A helical minibinder against a CBS domain-containing protein

The site on this CBS domain-containing protein from Bacteroidota posed a problem of mixed chemistry. Its helices presented a largely aliphatic surface right beside a cluster of arginines, so a binder had to cover nonpolar side chains while lying next to charges that are costly to strip of water.

The target sequence was: MNFTPKRVLENPHDVKPYPSVEQYMTKQLIVFTPEQNIEEAMEVLVEKKISGAPVVNEDGDLVGMLSEKDCLHVILESRYLNYPASQGKVRDYMTKAVSSISSDKDVVEVAMLFENSSFRRYPITKNGKLIGQVSRRDILRAAVDLSSTTW

The starting minibinder, 73 residues forming an acidic N-terminal loop and two helices, was: HEEDEDNYYEEEDDEEELRIIIRLIMRLIRKAERKRRRGNSEASREIVFLKIALPIAIRMYREAIKRKEKKNQ

Folding the sequences together gives this model.
């Protein structure tokens, strides 16, 4: 058996004792585009009862996040500054600094990120492309599954 | 931790389900520790992950309780 501190291996097939985050992430995502009308996007958040969703461009790159907090700015601007919400685009209101996780992380690495942060979900990317998202619930499922015990 | 803002959130967690998950994780830790004492070399991997997952689940439970209290106001 190889004794494998990850830093000493140059072999691209490092021993990974835990499953990949890709195995547990959610692939069916509600997403927006930067050119999408902001009022339409807000309606989706309300209808689907979600607090936000990633924003992807035509190439599938993750370029931002639109959240309920971002939507509050839309409401305030339209009500108090007389900007009609129908003029705005998602890109005008979205958060551009997105904290994401690379698809090459295993479930324990992701669990440690959740333990050390306030985020409840992370988008998962591969070469900049959005491929899914992972939640704290997904990590709990992975931990239970690794123990060979049914739910 | 609980004052942190949501980034995006698709569903609210059910506190009853989380209580069940927490109890399950605690049982699994005890089971894995027994396996380790009996010499099972795989049990250590289970224990490491479960011990990281437990505080995550507890935090989710506390947040779910807090949200339920706010809704009752």
């Amino acid at each position: 058996m190889n004794f494998t501190p990850k830093r000493v291996l140059e072999n691209p097939h490092d021993v990974k004792p835990y499953p990949s985050v890709e195995q547990y992430m959610t692939k069916q995502l509600i997403v927006f585009t930067p050119e999408q009308n902001i009022e339409e996007a807000m309606e989706v958040l309300v209808e689907k009862k979600i607090s936000g969703a990633p924003v992807v461009n035509e190439d599938g790159d993750l370029v931002g996040m639109l959240s309920e907090k971002d939507c509050l700015h839309v409401i305030l601007e339209s009500r108090y500054l007389n900007y009609p919400a129908s003029q705005g685009k998602v890109r005008d209101y979205m958060t551009k600094a997105v904290s994401s996780i690379s698809s090459d992380k295993d479930v324990v690495e992701v669990a440690m990120l959740f333990e050390n942060s306030s985020f409840r979900r992370y988008p998962i990317t591969k070469n900049g492309k959005l491929i899914g998202q992972v939640s704290r619930r997904d990590i709990l499922r992975a931990a239970v599954d690794l123990s060979s015990t049914t739910w | 931790h609980e004052e942190d803002e949501d980034n995006y959130y698709e569903e609210e967690d059910d506190e009853e389900e989380l209580r069940i998950i927490i109890r399950l994780i605690m049982r699994l830790i005890r089971k894995a520790e027994r396996k380790r004492r009996r010499g099972n070399s795989e049990a250590s991997r289970e224990i490491v992950f479960l011990k990281i997952a437990l505080p995550i689940a507890i935090r989710m439970y506390r947040e779910a309780i807090k949200r339920k209290e706010k809704k009752n106001q």

Every structure and binding outcome here came from computation, not experiment. Each variant was made from the best design so far, which I call the template.

Engineered into the starting template, Glu63→Trp greatly loosened predicted binding. Glu63, on the binder's second helix, had formed salt bridges with the target's Arg120 and Arg136, and the variant could not be placed reliably on the target. A bulky, neutral indole was probably a poor substitute for a carboxylate beside those arginines.

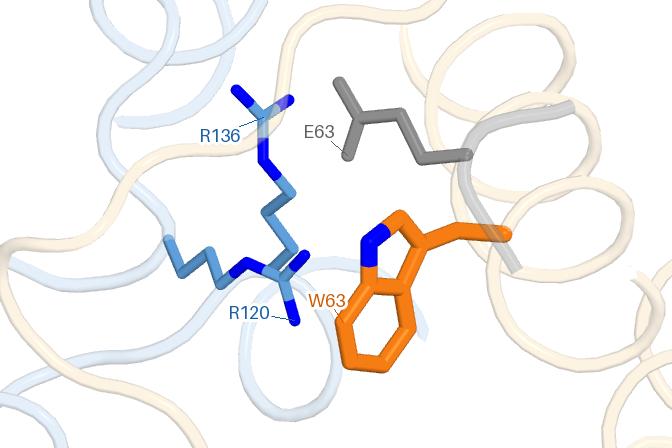
Glu63→Trp, with the old side chain in gray, the new one in orange, and the target's Arg120 and Arg136 in blue. The close-ups each come from a single predicted structure, whose polar contacts are dashed; the text goes by what most predictions agree on, which may be fewer bonds.

What Ala53→Pro produced was far weaker predicted binding. Ala53 had only grazed the target's Leu140 and Ala143, yet no convincing complex emerged after the change. I suspect the backbone: proline lacks an amide hydrogen and could have distorted the second helix, which already had a proline at position 55.

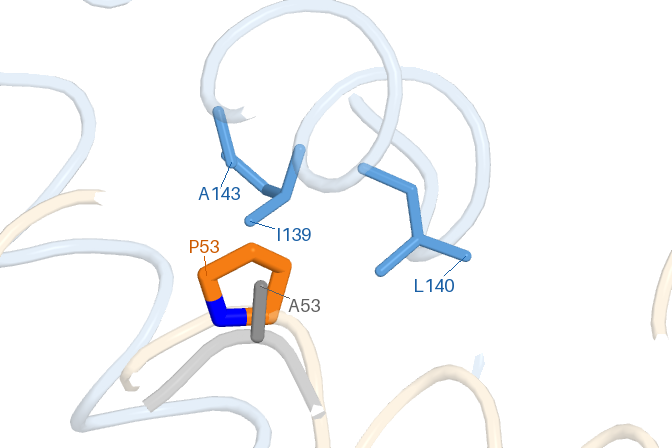
Ala53→Pro, superimposed on the earlier pose, with the target's Ile139, Leu140 and Ala143.

The Leu28→Ile/Glu63→Arg/Arg67→Asn variant was predicted to be a weaker binder than the template. Leu28, on the first helix, had rested against the target's Val144 and Ser147, while Arg67 had sat near the like-charged target Arg120. The new pose was uncertain. Reversing the charge at position 63 may have outweighed any relief from removing Arg67, but the changes were not separated.

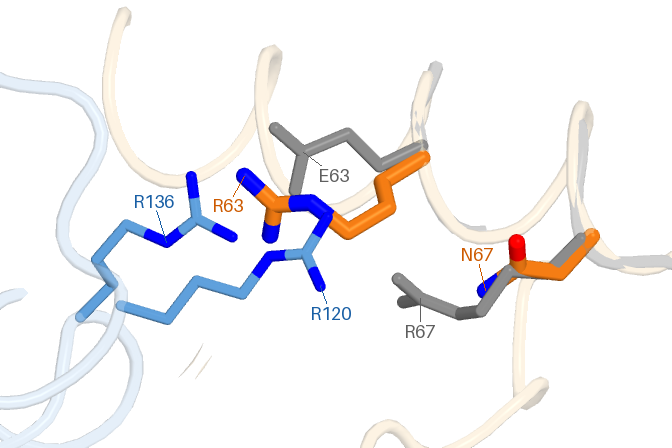
Glu63→Arg/Arg67→Asn, overlaid on the earlier pose, with the target's Arg120 and Arg136.

Here is what Glu17→Gln did: it raised predicted affinity, and the variant became the template. Glu17, on the first helix, had formed a salt bridge with the target's Arg137, which the glutamine only brushed. The contacts do not explain the gain. Possibly, with the binder's Asp13 already paired to that arginine, another carboxylate in so acidic a stretch cost more than it returned.

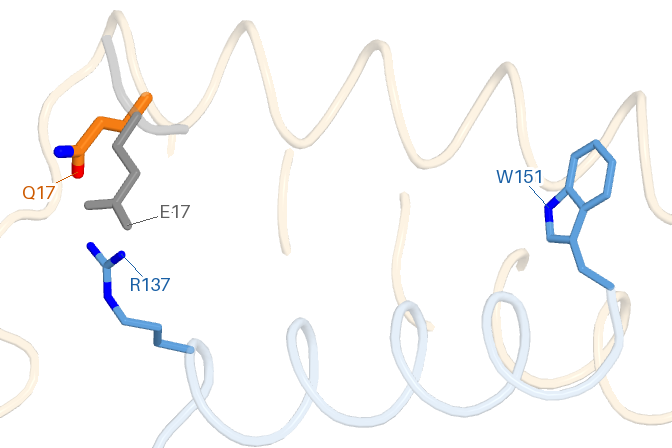
Glu17→Gln, with the target's Arg137 and Trp151.

Introduced into this new template, Gln17→Glu/Leu28→Phe/Glu46→Asp loosened modelled binding. The salt bridge to target Arg137 returned, but Phe28 lay against target Ser147 without packing on Val144. On the second helix, Glu46 had contacted the target's Ser147 and hydrogen-bonded to Thr150, whereas the shorter aspartate met Leu146 and Trp151. The binder's Lys35 also lost its hydrogen bond to Thr150, and its Ile56 came away from target Leu140. Both this rearrangement and undoing the previous gain could have contributed.

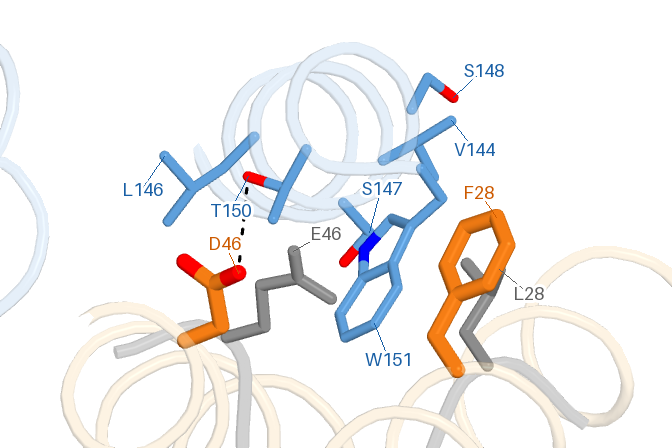
Glu46→Asp/Leu28→Phe, with the target's Val144, Leu146, Ser147, Thr150 and Trp151.

What Asp13→Ser/Phe49→Leu/Leu50→Ile gave was much weaker computed binding, with no dependable pose. Asp13, in the loop, had paired with target Arg137. On the second helix, Phe49 had occupied a hydrophobic pocket lined by the target's Val107, Val108, Ile139, Ala142 and Ala143, and the adjacent binder residue Leu50 had also leaned on Ala143. An underfilled pocket was a plausible cause, though the other changes could have shared the blame.

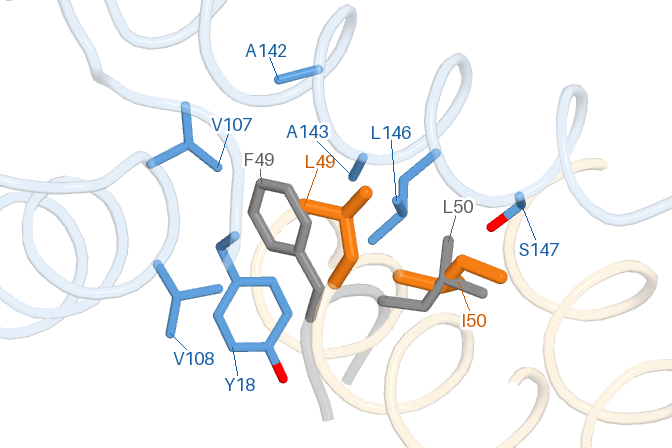
Phe49→Leu/Leu50→Ile, placed on the earlier pose, with the target's Val107, Val108, Ala142, Ala143 and neighbours.

The Phe49→Ala variant was, by prediction, a far weaker binder than the template. It too found no well-defined position on the target, and this time the pocket residue had changed alone. A methyl group presumably could not span the nonpolar space that the phenyl ring had filled between the target's helices.

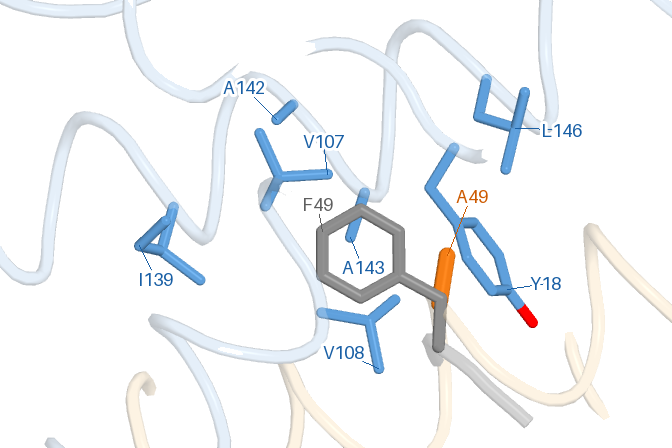
Phe49→Ala, superimposed on the earlier pose, with the target's Tyr18, Val107, Val108, Ile139, Ala142, Ala143 and Leu146.

As for Lys35→His, it left predicted affinity about the same, and the template stood. Lys35, on the first helix, had hydrogen-bonded to the target's Thr150, including its backbone. The histidine instead bonded to the backbone of target Trp151 and packed against that residue, apparently trading one hold on the target's C-terminal tail for a comparable one.

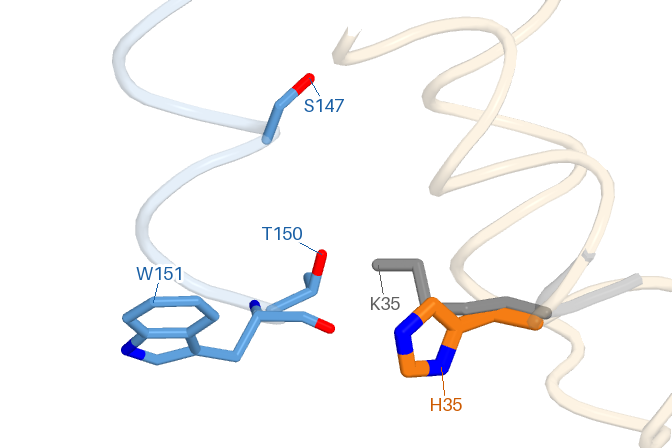
Lys35→His, with the target's Ser147, Thr150 and Trp151.

Built into the template, Asn7→Thr/Lys35→Arg/Glu63→Lys sharply loosened predicted binding and left the pose unresolved. The loop residue Asn7 had only skimmed the target's Ser51 and Arg121, and position 35 had already tolerated one replacement. My suspicion therefore fell on Lys63, which put a positive charge where glutamate had paired with target Arg136, although this variant did not isolate it.

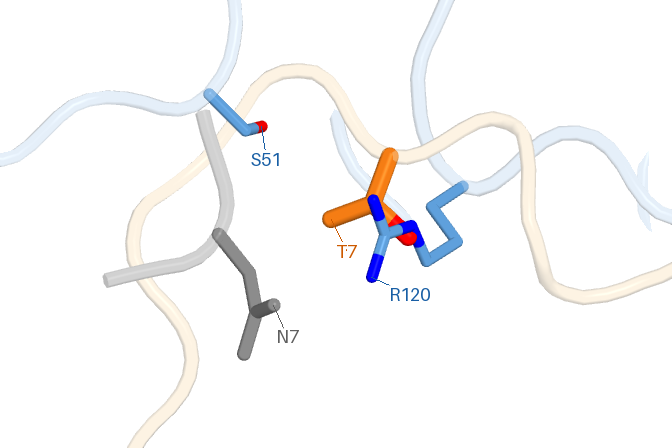
Asn7→Thr, overlaid on the earlier pose, with the target's Ser51 and Arg120.

What Tyr9→Ser/Ala57→Phe/Arg59→His yielded was far weaker modelled binding, again without a trustworthy complex. Tyr9, in the loop, had lightly touched the target's Ile50 and Arg121. On the second helix, Ala57 had sat against target Leu140, and Arg59 had hydrogen-bonded to the target backbone at Phe114, Glu115 and Ser117. Phenylalanine may have been too large for the alanine's place, and histidine too short to reach those carbonyls.

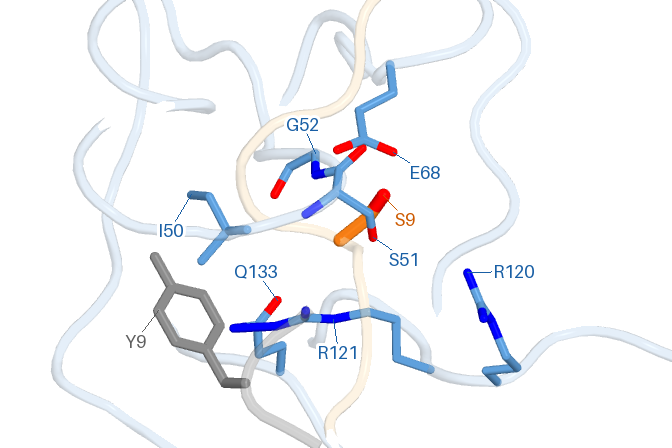
Tyr9→Ser, placed on the earlier pose, with the target's Ile50, Ser51, Arg120, Arg121 and neighbours.

The Asp4→Asn/Leu24→Phe/Ser41→Thr variant came out as the weaker predicted binder beside the template. Loop position 4 had no persistent contact either way, Phe24 on the first helix met target Val144 as the leucine had, and Thr41, between the helices, gained a glancing contact with the target's Asp14. These small differences did not account for the decline.

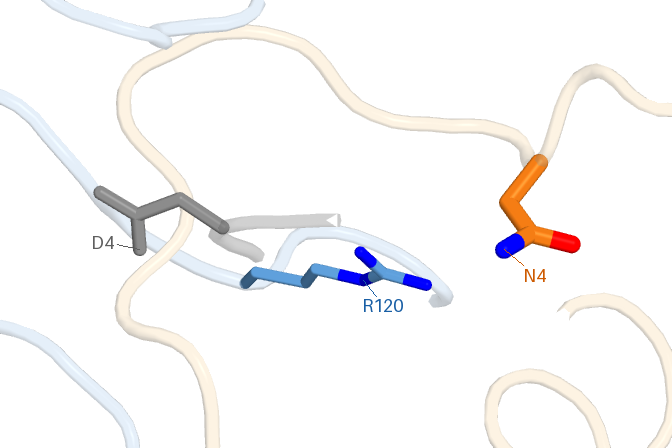
Asp4→Asn, with the old binder superimposed on the new pose and the target's Arg120 drawn.

Here is what Asp13→Asn/Lys31→Leu did: it kept computed affinity roughly level, and was not carried forward. The salt bridge from position 13 to target Arg137 became a hydrogen bond, while Leu31, on the first helix, settled against target Trp151, which the lysine had scarcely reached. Either both changes mattered little, or a loss and a gain cancelled.

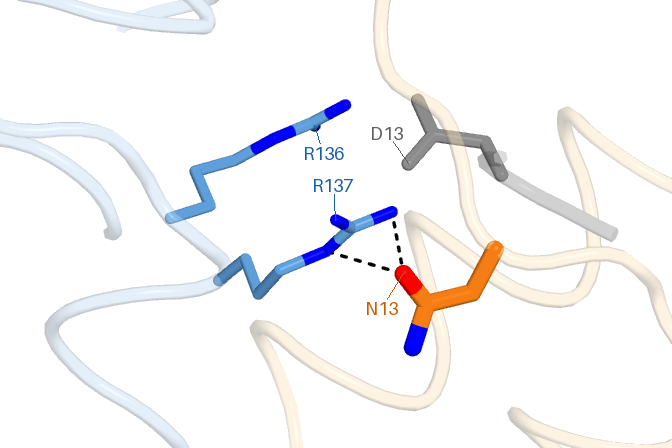
Asp13→Asn, with the target's Arg136 and Arg137.

Engineered into the template, Asp6→Tyr/Asn7→Tyr tightened predicted binding, and both changes were kept. Asp6 had made only marginal contact with the target's Lys48 and Ser51, and Asn7 with its Ser51 and Arg121. Now Tyr6 packed against the target's Ile30 and Lys48, and Tyr7 against its Ile50. The rings probably let the loop cover nonpolar surface beyond the reach of short polar side chains, though neither could be credited alone.

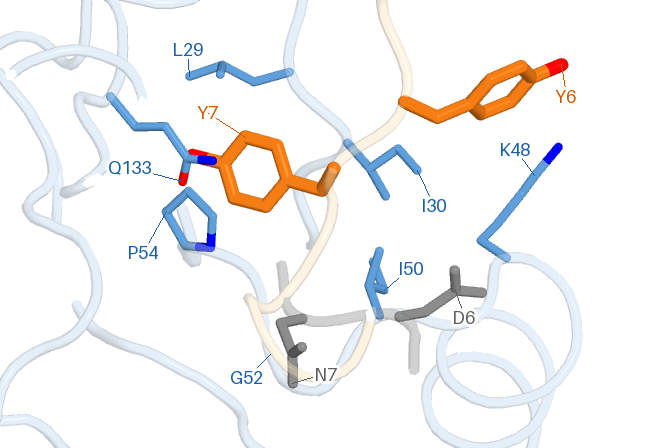
Asn7→Tyr/Asp6→Tyr, with the old binder overlaid on the new pose, beside the target's Ile30, Lys48, Ile50 and neighbours.

What Pro55→Tyr/Met60→Gln/Glu63→Gln produced was much weaker predicted binding, with no credible placement. All three lay on the second helix, where Pro55 had packed against target Glu115, Met60 had lain across the target's Arg136, Arg137 and Leu140, and Glu63 had paired with Arg136. The added bulk, the more polar side chain at 60 and the lost charge could each have hurt.

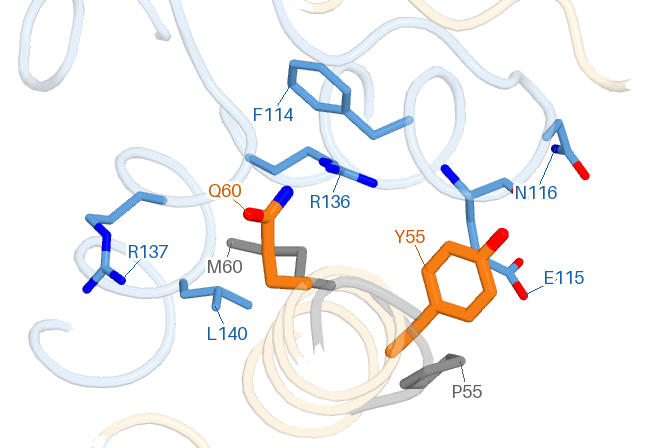
Met60→Gln/Pro55→Tyr, superimposed on the earlier pose, with the target's Glu115, Arg136, Arg137, Leu140 and neighbours.

The Arg45→Ala/Glu46→Val/Phe49→Met variant was predicted to be the stronger binder, and it replaced the template. Ala45, early in the second helix, gave up the arginine's hydrogen bonds and packing with the target's Lys16 and Pro17, but kept the backbone hydrogen bond and packing with its Tyr18. Val46 retained target Ser147 and added Leu146 and Trp151, and the binder's Ala43 also came against Trp151. Met49 lost the ring's contact with Tyr18 but held the pocket and extended to the target's Ala111 and Leu146. A flexible chain in the pocket with a nonpolar neighbour plausibly fitted this surface more closely, but the gain belonged to the set.

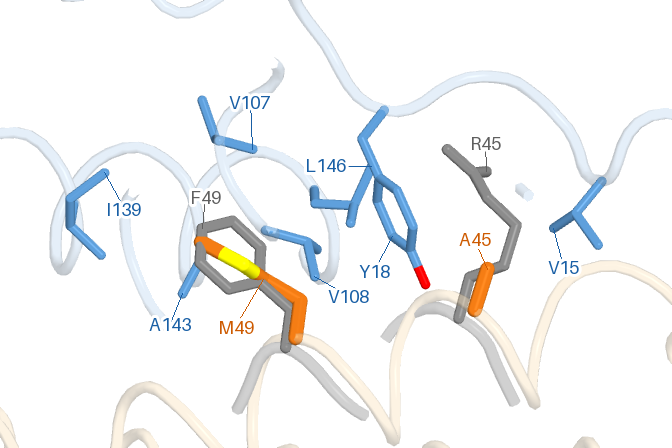
Phe49→Met/Arg45→Ala, with the target's Val15, Tyr18, Val107, Val108, Ile139, Ala143 and Leu146.

As for Tyr6→Trp/Tyr8→Trp/Met49→Val, it lowered predicted affinity greatly. Tyr6 by then only grazed target Arg121, and Trp6 did little more at the target's Ser67 and Gln133. Tyr8 had rested on target Ser51, whereas Trp8 made a backbone hydrogen bond to it and packed against the target's Gly52, Arg121 and Gln133. In the target's pocket, Val49 kept Val108, Ala143 and Leu146 but lost Val107, Ala111, Ile139 and Ala142, and the binder's Val46 slipped off Leu146. The short, branched valine was the likeliest culprit, in keeping with the alanine result, although the tryptophans could not be cleared.

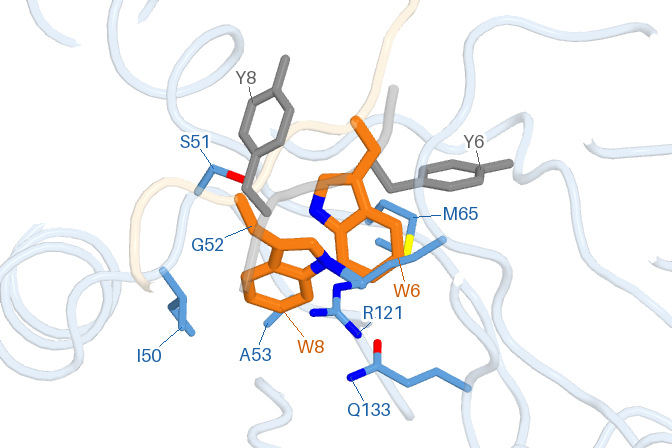
Tyr8→Trp/Tyr6→Trp, with the target's Ser51, Gly52, Arg121, Gln133 and neighbours.

The best design overall carried Asp6→Tyr/Asn7→Tyr/Glu17→Gln/Arg45→Ala/Glu46→Val/Phe49→Met. It was predicted to bind far better than the start, with a confidently modelled interface.

Its sequence was: HEEDEYYYYEEEDDEEQLRIIIRLIMRLIRKAERKRRRGNSEASAVIVMLKIALPIAIRMYREAIKRKEKKNQ

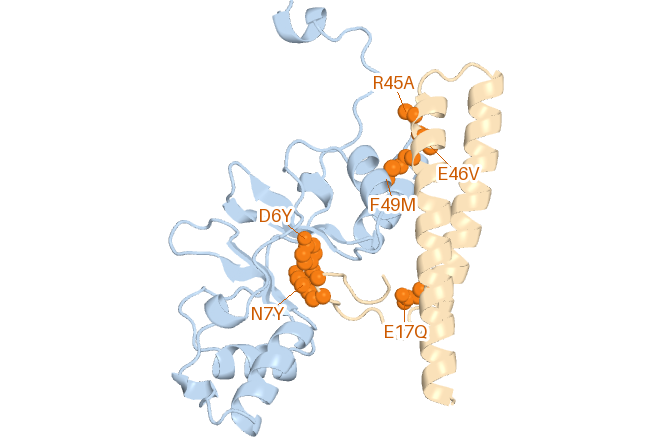
The final complex, with the target in pale blue, the binder in pale orange, and side chains that differ from the start as orange spheres.

Taken together, the predictions favored a binder whose second helix laid a nonpolar face along the target's helices. Position 49 called for a large hydrophobic side chain, methionine or phenylalanine; alanine there was very costly, as were the combinations containing leucine or valine. Around it, the binder's Leu50, Ile52, Ile56, Ala57 and Met60 covered target surface that included Ala111, Met112, Leu140 and Ala143. The binder's Leu24 and Leu28 covered target Val144, and its Ala45 and Val46 met target Tyr18 and the C-terminal tail, respectively.

At the polar end, the favored designs kept Glu63 facing the target's Arg120 and Arg136, and Arg59 bonded to the target backbone. Not every salt bridge was worth keeping, since neutral glutamine was preferred at binder position 17. Tyrosines at 6 and 7 were favored as a pair, although in the final model the loop packed through Tyr8 and Tyr9. The predictions argued against proline at 53, a short side chain at 49 and loss of the carboxylate at 63, and, less firmly because the changes came in groups, against phenylalanine at 24, 28 or 57.